# Mutating a minibinder against a Glutamicibacter NYN domain-containing protein

Target, an NYN domain-containing protein from Glutamicibacter: MNTANRTLHLIDLENQLGTGCIKADEITKFMALYRDVTHMQETDHVIIAVSSSAGLLELAMAGTTPYRYLHKSGKDGADHELQNVMLLENIAERFDRIVLASGDGGFVDAVLALGQEGAYVTVVGRTGHISKRLQLVARSMIELPIYDIERLAA

Starting binder: MSTKEELIERFVAVILGKASIEEGREVIREMRELDAAGVDLGFRIVIEYDPDTGKPTATYERLN

Co-folded model of the target and the binder:
Amino acid sequence: MNTANRTLHLIDLENQLGTGCIKADEITKFMALYRDVTHMQETDHVIIAVSSSAGLLELAMAGTTPYRYLHKSGKDGADHELQNVMLLENIAERFDRIVLASGDGGFVDAVLALGQEGAYVTVVGRTGHISKRLQLVARSMIELPIYDIERLAA
Amino acid sequence: MSTKEELIERFVAVILGKASIEEGREVIREMRELDAAGVDLGFRIVIEYDPDTGKPTATYERLN
Repeated sequence: MNTANRTLHLIDLENQLGTGCIKADEITKFMALYRDVTHMQETDHVIIAVSSSAGLLELAMAGTTPYRYLHKSGKDGADHELQNVMLLENIAERFDRIVLASGDGGFVDAVLALGQEGAYVTVVGRTGHISKRLQLVARSMIELPIYDIERLAA
Repeated sequence: MSTKEELIERFVAVILGKASIEEGREVIREMRELDAAGVDLGFRIVIEYDPDTGKPTATYERLN
């Protein structure tokens, strides 16, 4: 068994920014905030998902490496890709801590399953934008400081 | 090959360092126009970066 304290971050970028129209400079600002409030380490593994095709390229051009980027076009594509990771990649066996950066209640079943498999699941989201059901099933929660959605949507 | 597929190939070329940053901005603009029009490009992509070199790889598939 690997005894290192390993953390995986699962980031629904559009959910965290509150918009599907994301730009590289806003991604960079978000990731700096995210790293600070979550105390992300260099050794942490990061998976970022987007539903927007333009957002995928913006994400790549933001220069945030080493990360895995997942994109599936269509409604809820990012959610679908992240839930596939949570349910099908045995991440509770590989990581002691899992940080889900989404407030979407659609993740409730996946978060519950990972916790039952022994993972310490933290949910991260903007204040007021984390599903109450998600809060009840997560081991802990981090609220992000206020973020101006209108500025990002420009 | 459709316009959607051509756009995805141009995107991949930008990611892999085979196209200019200016081409990348143009691809973004075109993708945003399609997104605003509600057009689903119908693909899935995974981009992974080598942790030692930062070199990208891209694997994509059509959904239809």

All structures and all changes in binding were predicted computationally, and none was confirmed by measurement.

## Round 1: I to Y at position 21

Per the run, I to Y at binder position 21 appeared to boost predicted binding greatly. In the binder's second helix, I21 had only grazed target M61, whereas Y21 rested against it. The ring's longer reach probably helped it cover the hydrophobic methionine. This design became the incumbent.

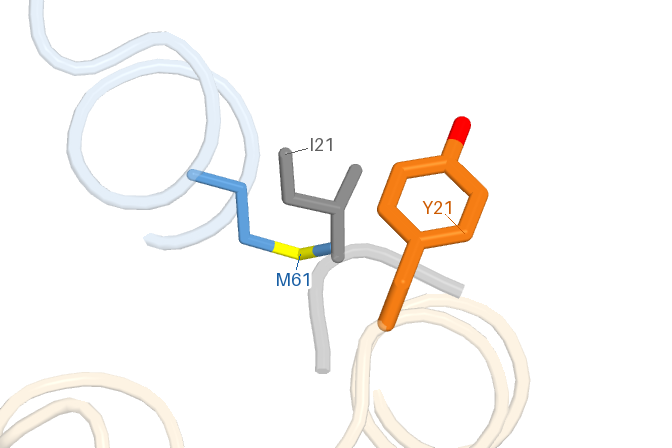
Close-up of I to Y at position 21 beside target M61, with the old side chain gray, the new one orange and target residues blue. Only one of the repeated predictions is pictured each time, with dashes for its possible hydrogen bonds; some don't hold up in repeat predictions, and the text doesn't count them.

## Round 2: I to Y at position 45

In the presence of Y at binder position 45, predicted binding appeared sharply diminished. This strand residue kept its backbone hydrogen bonding and side-chain contact with target H71, and now reached target L56 too. Despite the added contact, the ring may have been too bulky here. The incumbent stayed.

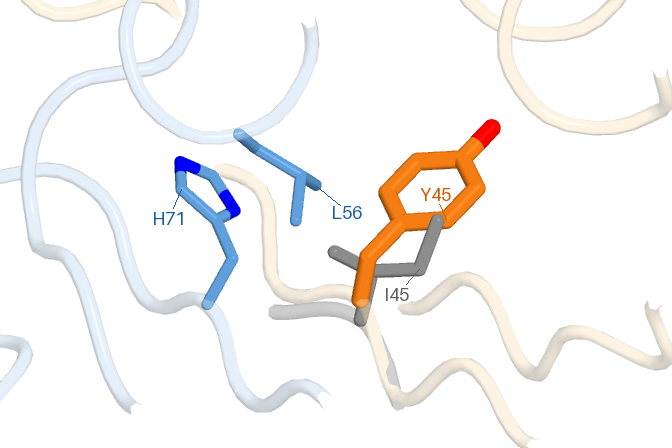
I to Y at position 45, with target L56 and H71.

## Round 3: F to M at position 11, V to T at 46

As a result of M11 and T46 in the binder, predicted affinity increased. In the first helix, F11 had touched target S53, L56 and L57, while M11 retained only L57. On the strand, T46 met target L70 as valine had, and binder F43 picked up target S53. Flexible methionine may have eased the fit, but neither mutation was tested alone. Both were carried forward.

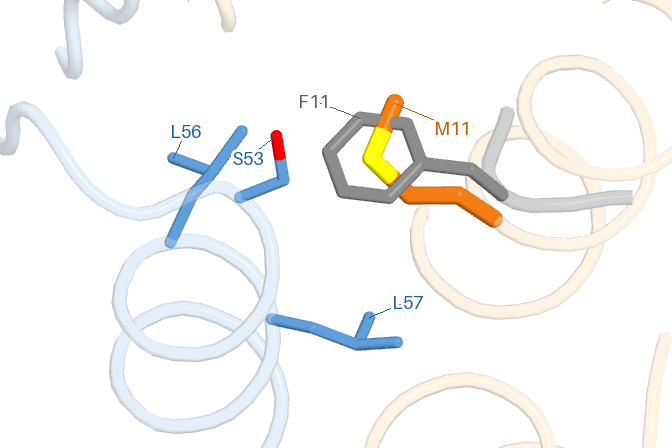
F to M at position 11, with target S53, L56 and L57.

## Round 4: M to D at position 11, I to V at 15, G to N at 24, L to Q at 63

Per the run, binder D11, V15, N24 and Q63 together appeared to compromise predicted binding severely. D11 put a charge against hydrophobic target L57, a plausible cost. V15 moved from L57 to target A60, N24 lost glycine's faint contacts, and Q63 stayed against target K72. The salt bridge from binder R25 to target E58 also disappeared. The set was discarded.

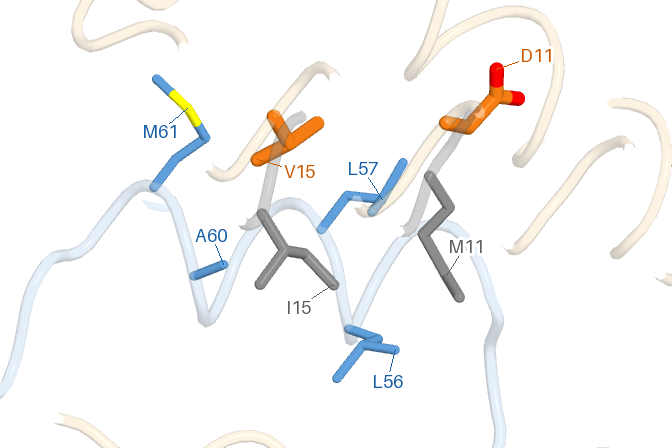
I to V at position 15 and M to D at 11, with target L56, L57, A60 and M61.

## Round 5: L to K at position 41, R to V at 44, E to Q at 48, L to P at 63

In the presence of binder K41, V44, Q48 and P63, modelled binding appeared much diminished. V44 and Q48 could not keep the strand's salt bridges to target E81 and R68, respectively. P63 let go of target K72, while loop residue 41 remained marginal. Lost charge pairing was a likely contributor, though it was not isolated. The incumbent remained.

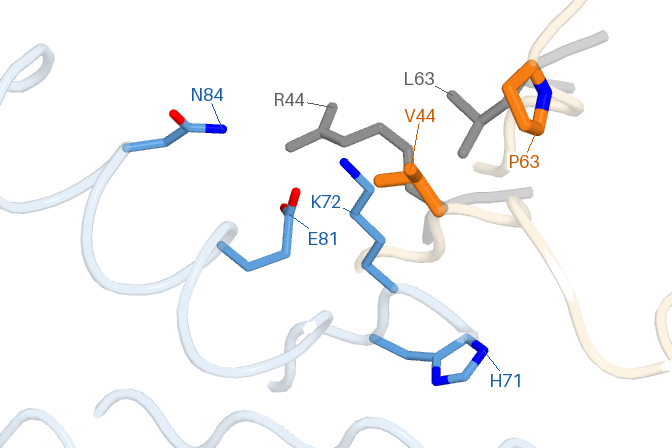
R to V at position 44 and L to P at 63, with target H71, K72, E81 and N84.

## Round 6: V to W at position 14, R to D at 25, R to Y at 32, L to R at 41

As a result of binder W14, D25, Y32 and R41, predicted affinity decreased steeply. Both second-helix arginines lost their salt bridges to target E58, although Y32 still hydrogen-bonded to the backbone of target I22. W14 kept valine's contacts with target L57 and M61, and R41 only skimmed target S73. Leaving E58 without those partners may have hurt. None was kept.

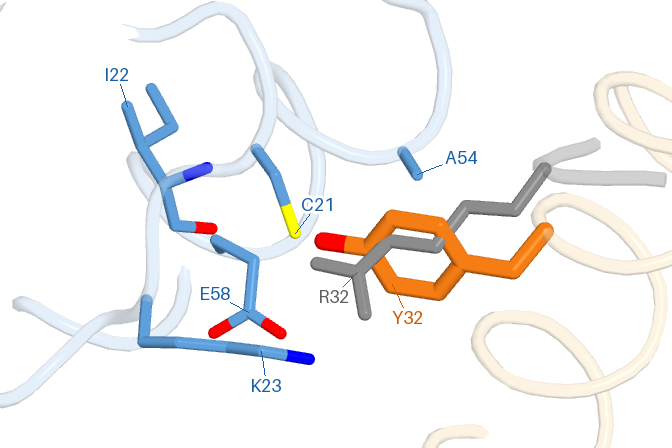
R to Y at position 32, with target C21, I22, K23, A54 and E58.

## Round 7: F to Y at position 43, L to I at 63

Per the run, binder Y43 and I63 appeared to be roughly neutral for predicted binding. Y43 gave up phenylalanine's packing against target S53, H71 and S73 but preserved the backbone hydrogen bonds to S73, which may have mattered more. I63 touched target K72 as leucine had. The incumbent was retained.

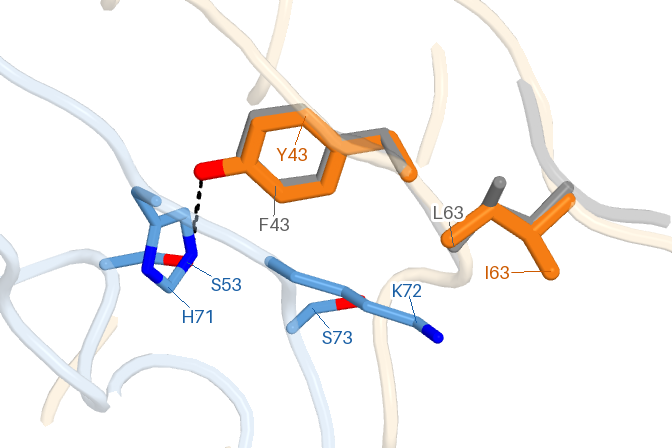
F to Y at position 43 and L to I at 63, with target S53, H71, K72 and S73.

## Round 8: G to I at position 24, I to L at 47

In the presence of binder I24 and L47, predicted binding appeared greatly diminished. I24 pressed against target M61, which glycine had scarcely reached, while binder V14 and Y21 lost hold of it, suggesting crowding. On the strand, L47 stayed paired with target Y69 but no longer met target L56. Either mutation could have been responsible, and both were dropped.

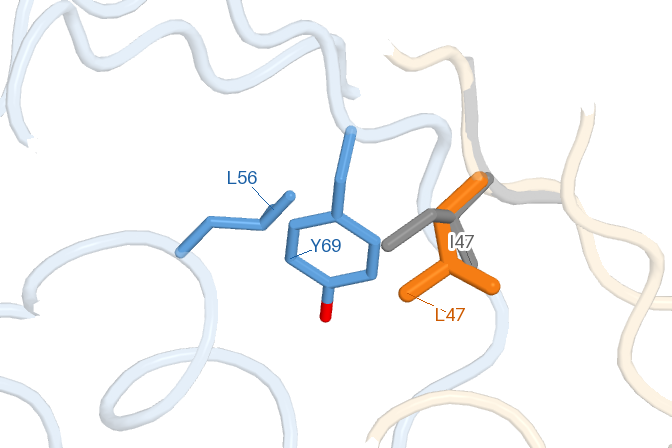
I to L at position 47, with target L56 and Y69.

## Round 9: I to L at position 15, M to Q at 31, I to N at 45, T to I at 46

As a result of binder L15, Q31, N45 and I46, computed affinity fell sharply. L15 and N45 both reached target L56, and N45 added a hydrogen bond to target H71. Q31 and I46 kept their predecessors' contacts, but binder I47 lost L56. A polar amide beside that leucine may have cost more than the new bond repaid. The incumbent stood.

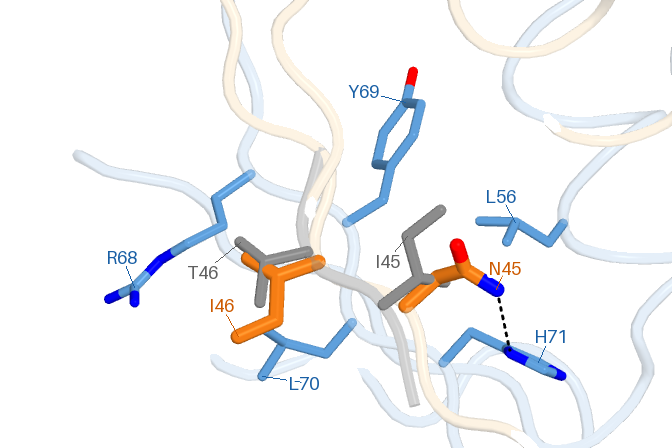
I to N at position 45 and T to I at 46, with target L56, R68, Y69, L70 and H71.

## Round 10: Y to S at position 21, M to T at 31, I to Y at 45, Y to M at 49

Per the run, binder S21, T31, Y45 and M49 appeared to compromise predicted binding heavily. Small S21 no longer reached target M61, M49 kept target P66 but lost Y69, and T31 added target L57. Y45 again lay against target L56 and H71. Given rounds 1 and 2, positions 21 and 45 were the likeliest causes. Nothing was carried forward.

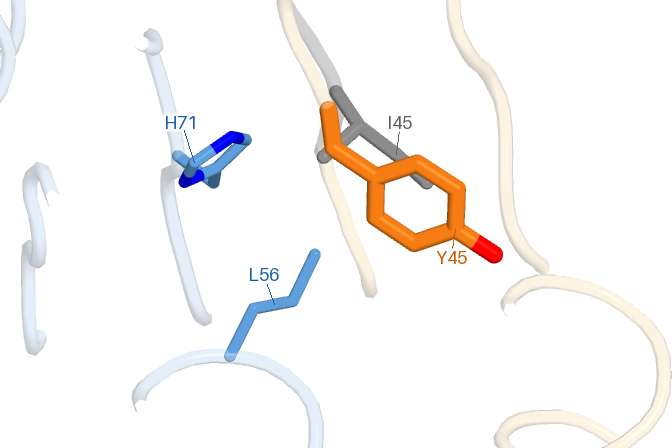
I to Y at position 45, with target L56 and H71.

## Round 11: I to L at position 45

In the presence of L at binder position 45, predicted binding appeared essentially unaffected. The side chain traded target H71 for L56, while the backbone stayed bonded to H71. The site seemed to accept either of these equally sized aliphatic residues. The incumbent kept I45.

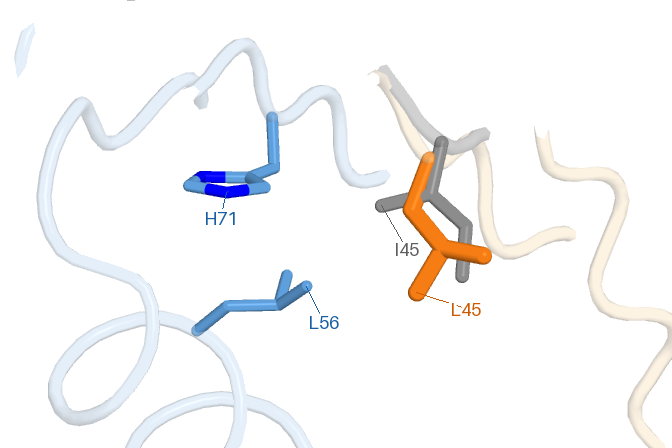
I to L at position 45, with target L56 and H71.

## Round 12: M to L at position 31, L to I at 63

With binder L31 and I63, predicted affinity held about level. In the second helix, L31 kept methionine's contacts with target S53 and A54 and added L57, while I63 stayed beside target K72. Binder F43 lost its packing with target S53 and S73, perhaps offsetting any gain. Neither conservative mutation was adopted.

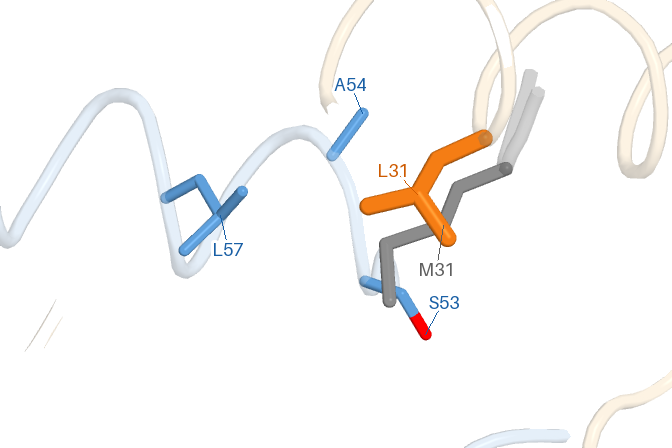
M to L at position 31, with target S53, A54 and L57.

## Round 13: Y to H at position 21, I to Y at 28, I to N at 45, E to R at 48

Per the run, binder H21, Y28, N45 and R48 appeared to weaken predicted binding greatly. H21 lost target M61, and R48 replaced the salt bridge to target R68 with neighboring positive charges. Y28 and N45 gained hydrogen bonds to target E58 and H71, respectively, but binder R25 lost its bridge to E58. Repulsion and lost contacts plausibly outweighed the gains. The incumbent stayed.

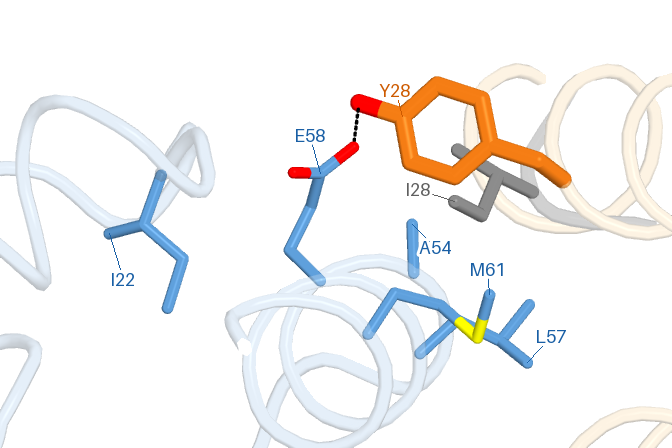
I to Y at position 28, with target I22, A54, L57, E58 and M61.

## Round 14: M to Q at position 31, D to Y at 40

In the presence of binder Q31 and Y40, modelled binding appeared little changed. Q31, similar in length to methionine, still met target S53 and A54. Loop residue Y40 exchanged aspartate's hold on target S73 for contact with G74 and a hydrogen bond to the K75 backbone, apparently an even trade. The pair was not kept.

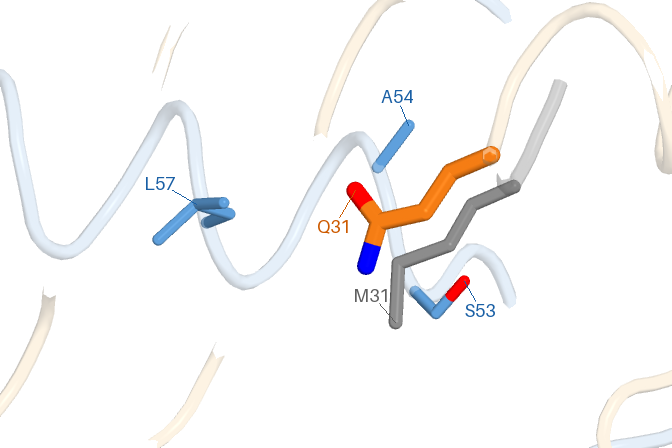
M to Q at position 31, with target S53, A54 and L57.

## Round 15: Y to V at position 49

As a result of Y to V at binder position 49, predicted affinity decreased. Tyrosine on the strand had spanned target P66 and Y69, whereas valine met T65 and P66. Reaching Y69 probably required the ring. Y49 was retained.

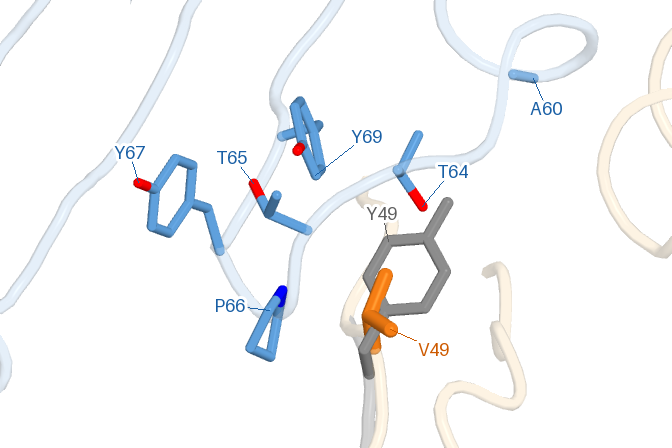
Y to V at position 49, with target A60, T64, T65, P66, Y67 and Y69.

## Round 16: R to V at position 32

Per the run, R to V at binder position 32 appeared to compromise predicted binding. Arginine had touched target A54, formed a salt bridge with E58 and hydrogen-bonded to the I22 backbone. Short, uncharged valine made no lasting contact, suggesting that reach and polar bonding mattered here. R32 stayed.

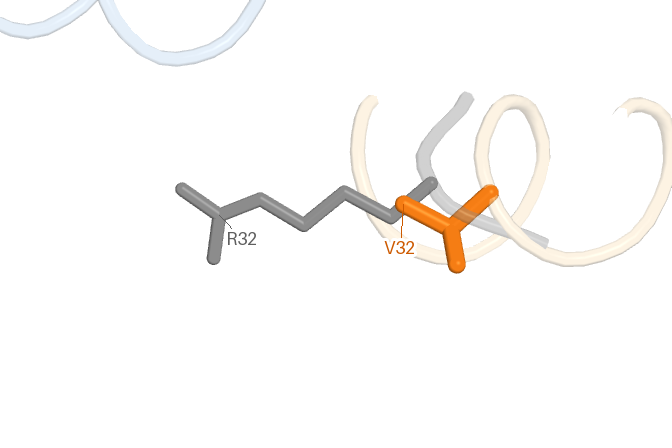
R to V at position 32, with the old binder laid onto the new pose and no target residue near enough to draw.

## Round 17: R to F at position 25, M to D at 31, D to L at 40, L to R at 41

In the presence of binder F25, D31, L40 and R41, predicted binding appeared strongly diminished. F25 abandoned the salt bridge to target E58 for L57 and M61, possibly displacing binder V14, which lost both. D31 only brushed target S53, and neither loop residue engaged the target. No single cause was isolated, and the set was discarded.

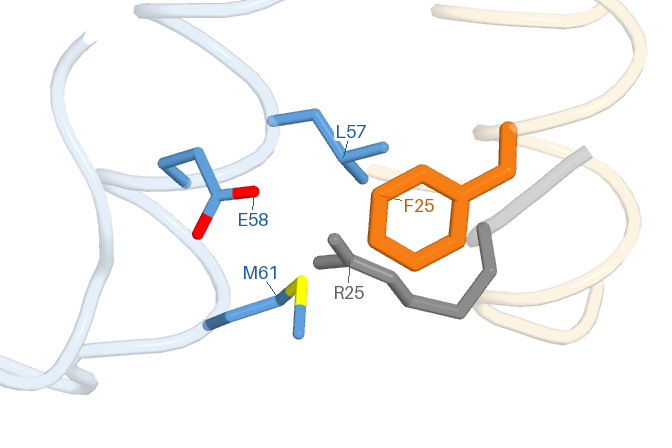
R to F at position 25, with target L57, E58 and M61.

## Round 18: E to Q at position 5, L to A at 34, D to A at 35, I to M at 45

As a result of binder Q5, A34, A35 and M45, predicted affinity increased. The three helical positions had no stable target contact before or after. M45 traded side-chain contact with target H71 for L56, which binder M11 also reached, while binder D40 released target S73. Methionine's flexibility may have helped, but leucine had made the same trade without benefit, so contacts alone did not explain the gain. All four entered the incumbent.

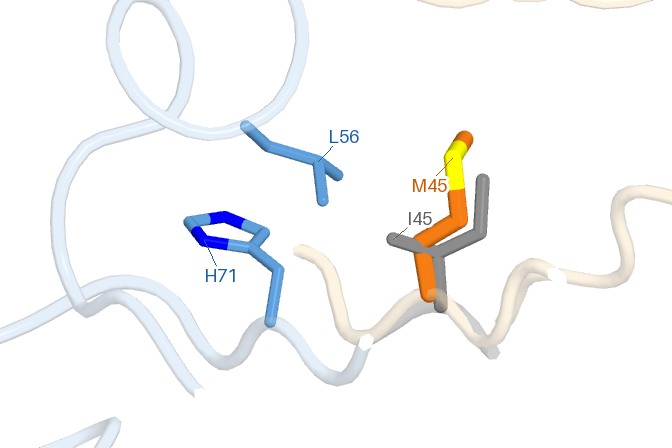
I to M at position 45, with target L56 and H71.

## Round 19: M to F at position 45

Per the run, M to F at binder position 45 appeared to reduce predicted binding. F45 kept target L56 and the backbone pairing with H71, and added side-chain contact with H71. As with tyrosine, a rigid ring may have fitted poorly despite touching more. M45 was retained.

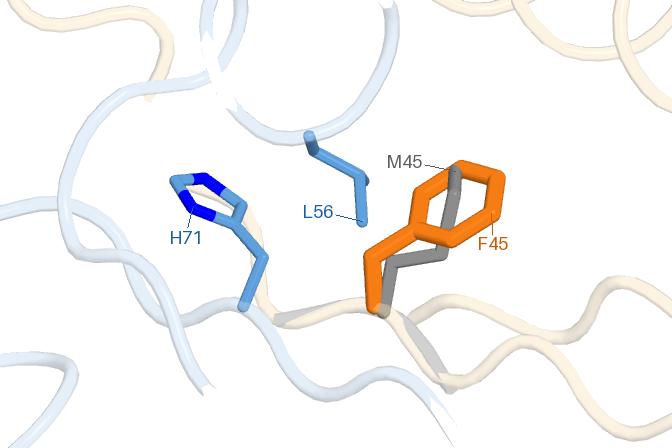
M to F at position 45, with target L56 and H71.

## The resulting design

The best design came from round 18 and carried the mutations of rounds 1, 3 and 18. It was predicted to bind far better than the starting binder, with a confidently modelled interface.

Final binder: MSTKQELIERMVAVILGKASYEEGREVIREMREAAAAGVDLGFRMTIEYDPDTGKPTATYERLN

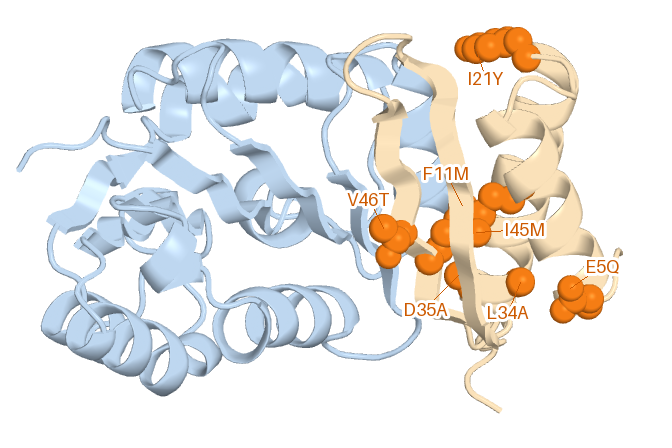
The whole final complex, with the target pale blue, the binder pale orange and side chains that differ from the start as orange spheres.

## What the predictions favored

The predictions favored a binder strand paired with the target's edge, through backbone hydrogen bonds from binder positions 43, 45 and 47 to target S73, H71 and Y69. Position 45 suited a nonaromatic hydrophobic side chain (M, I or L), while F and Y fared worse. Binder I47 met target L56, and Y49 did better than valine beside target P66 and Y69.

The binder's helices covered target L56, L57 and M61 with M11, V14, Y21, V27 and I28. The clearest single gain came from tyrosine at 21. Designs with a charge at 11 or bulk at 24 did poorly, though other mutations accompanied both.

Around this core, the predictions favored complementary charges: binder R25 and R32 for target E58, R44 for target E81, and E48 for target R68. Only R32 was tested alone, but every design that replaced one of them fared worse. Binder positions 31, 40 and 63 tolerated some substitutions. Added contacts did not reliably improve predicted binding, especially when they came with lost salt bridges or with a ring or polar side chain at position 45.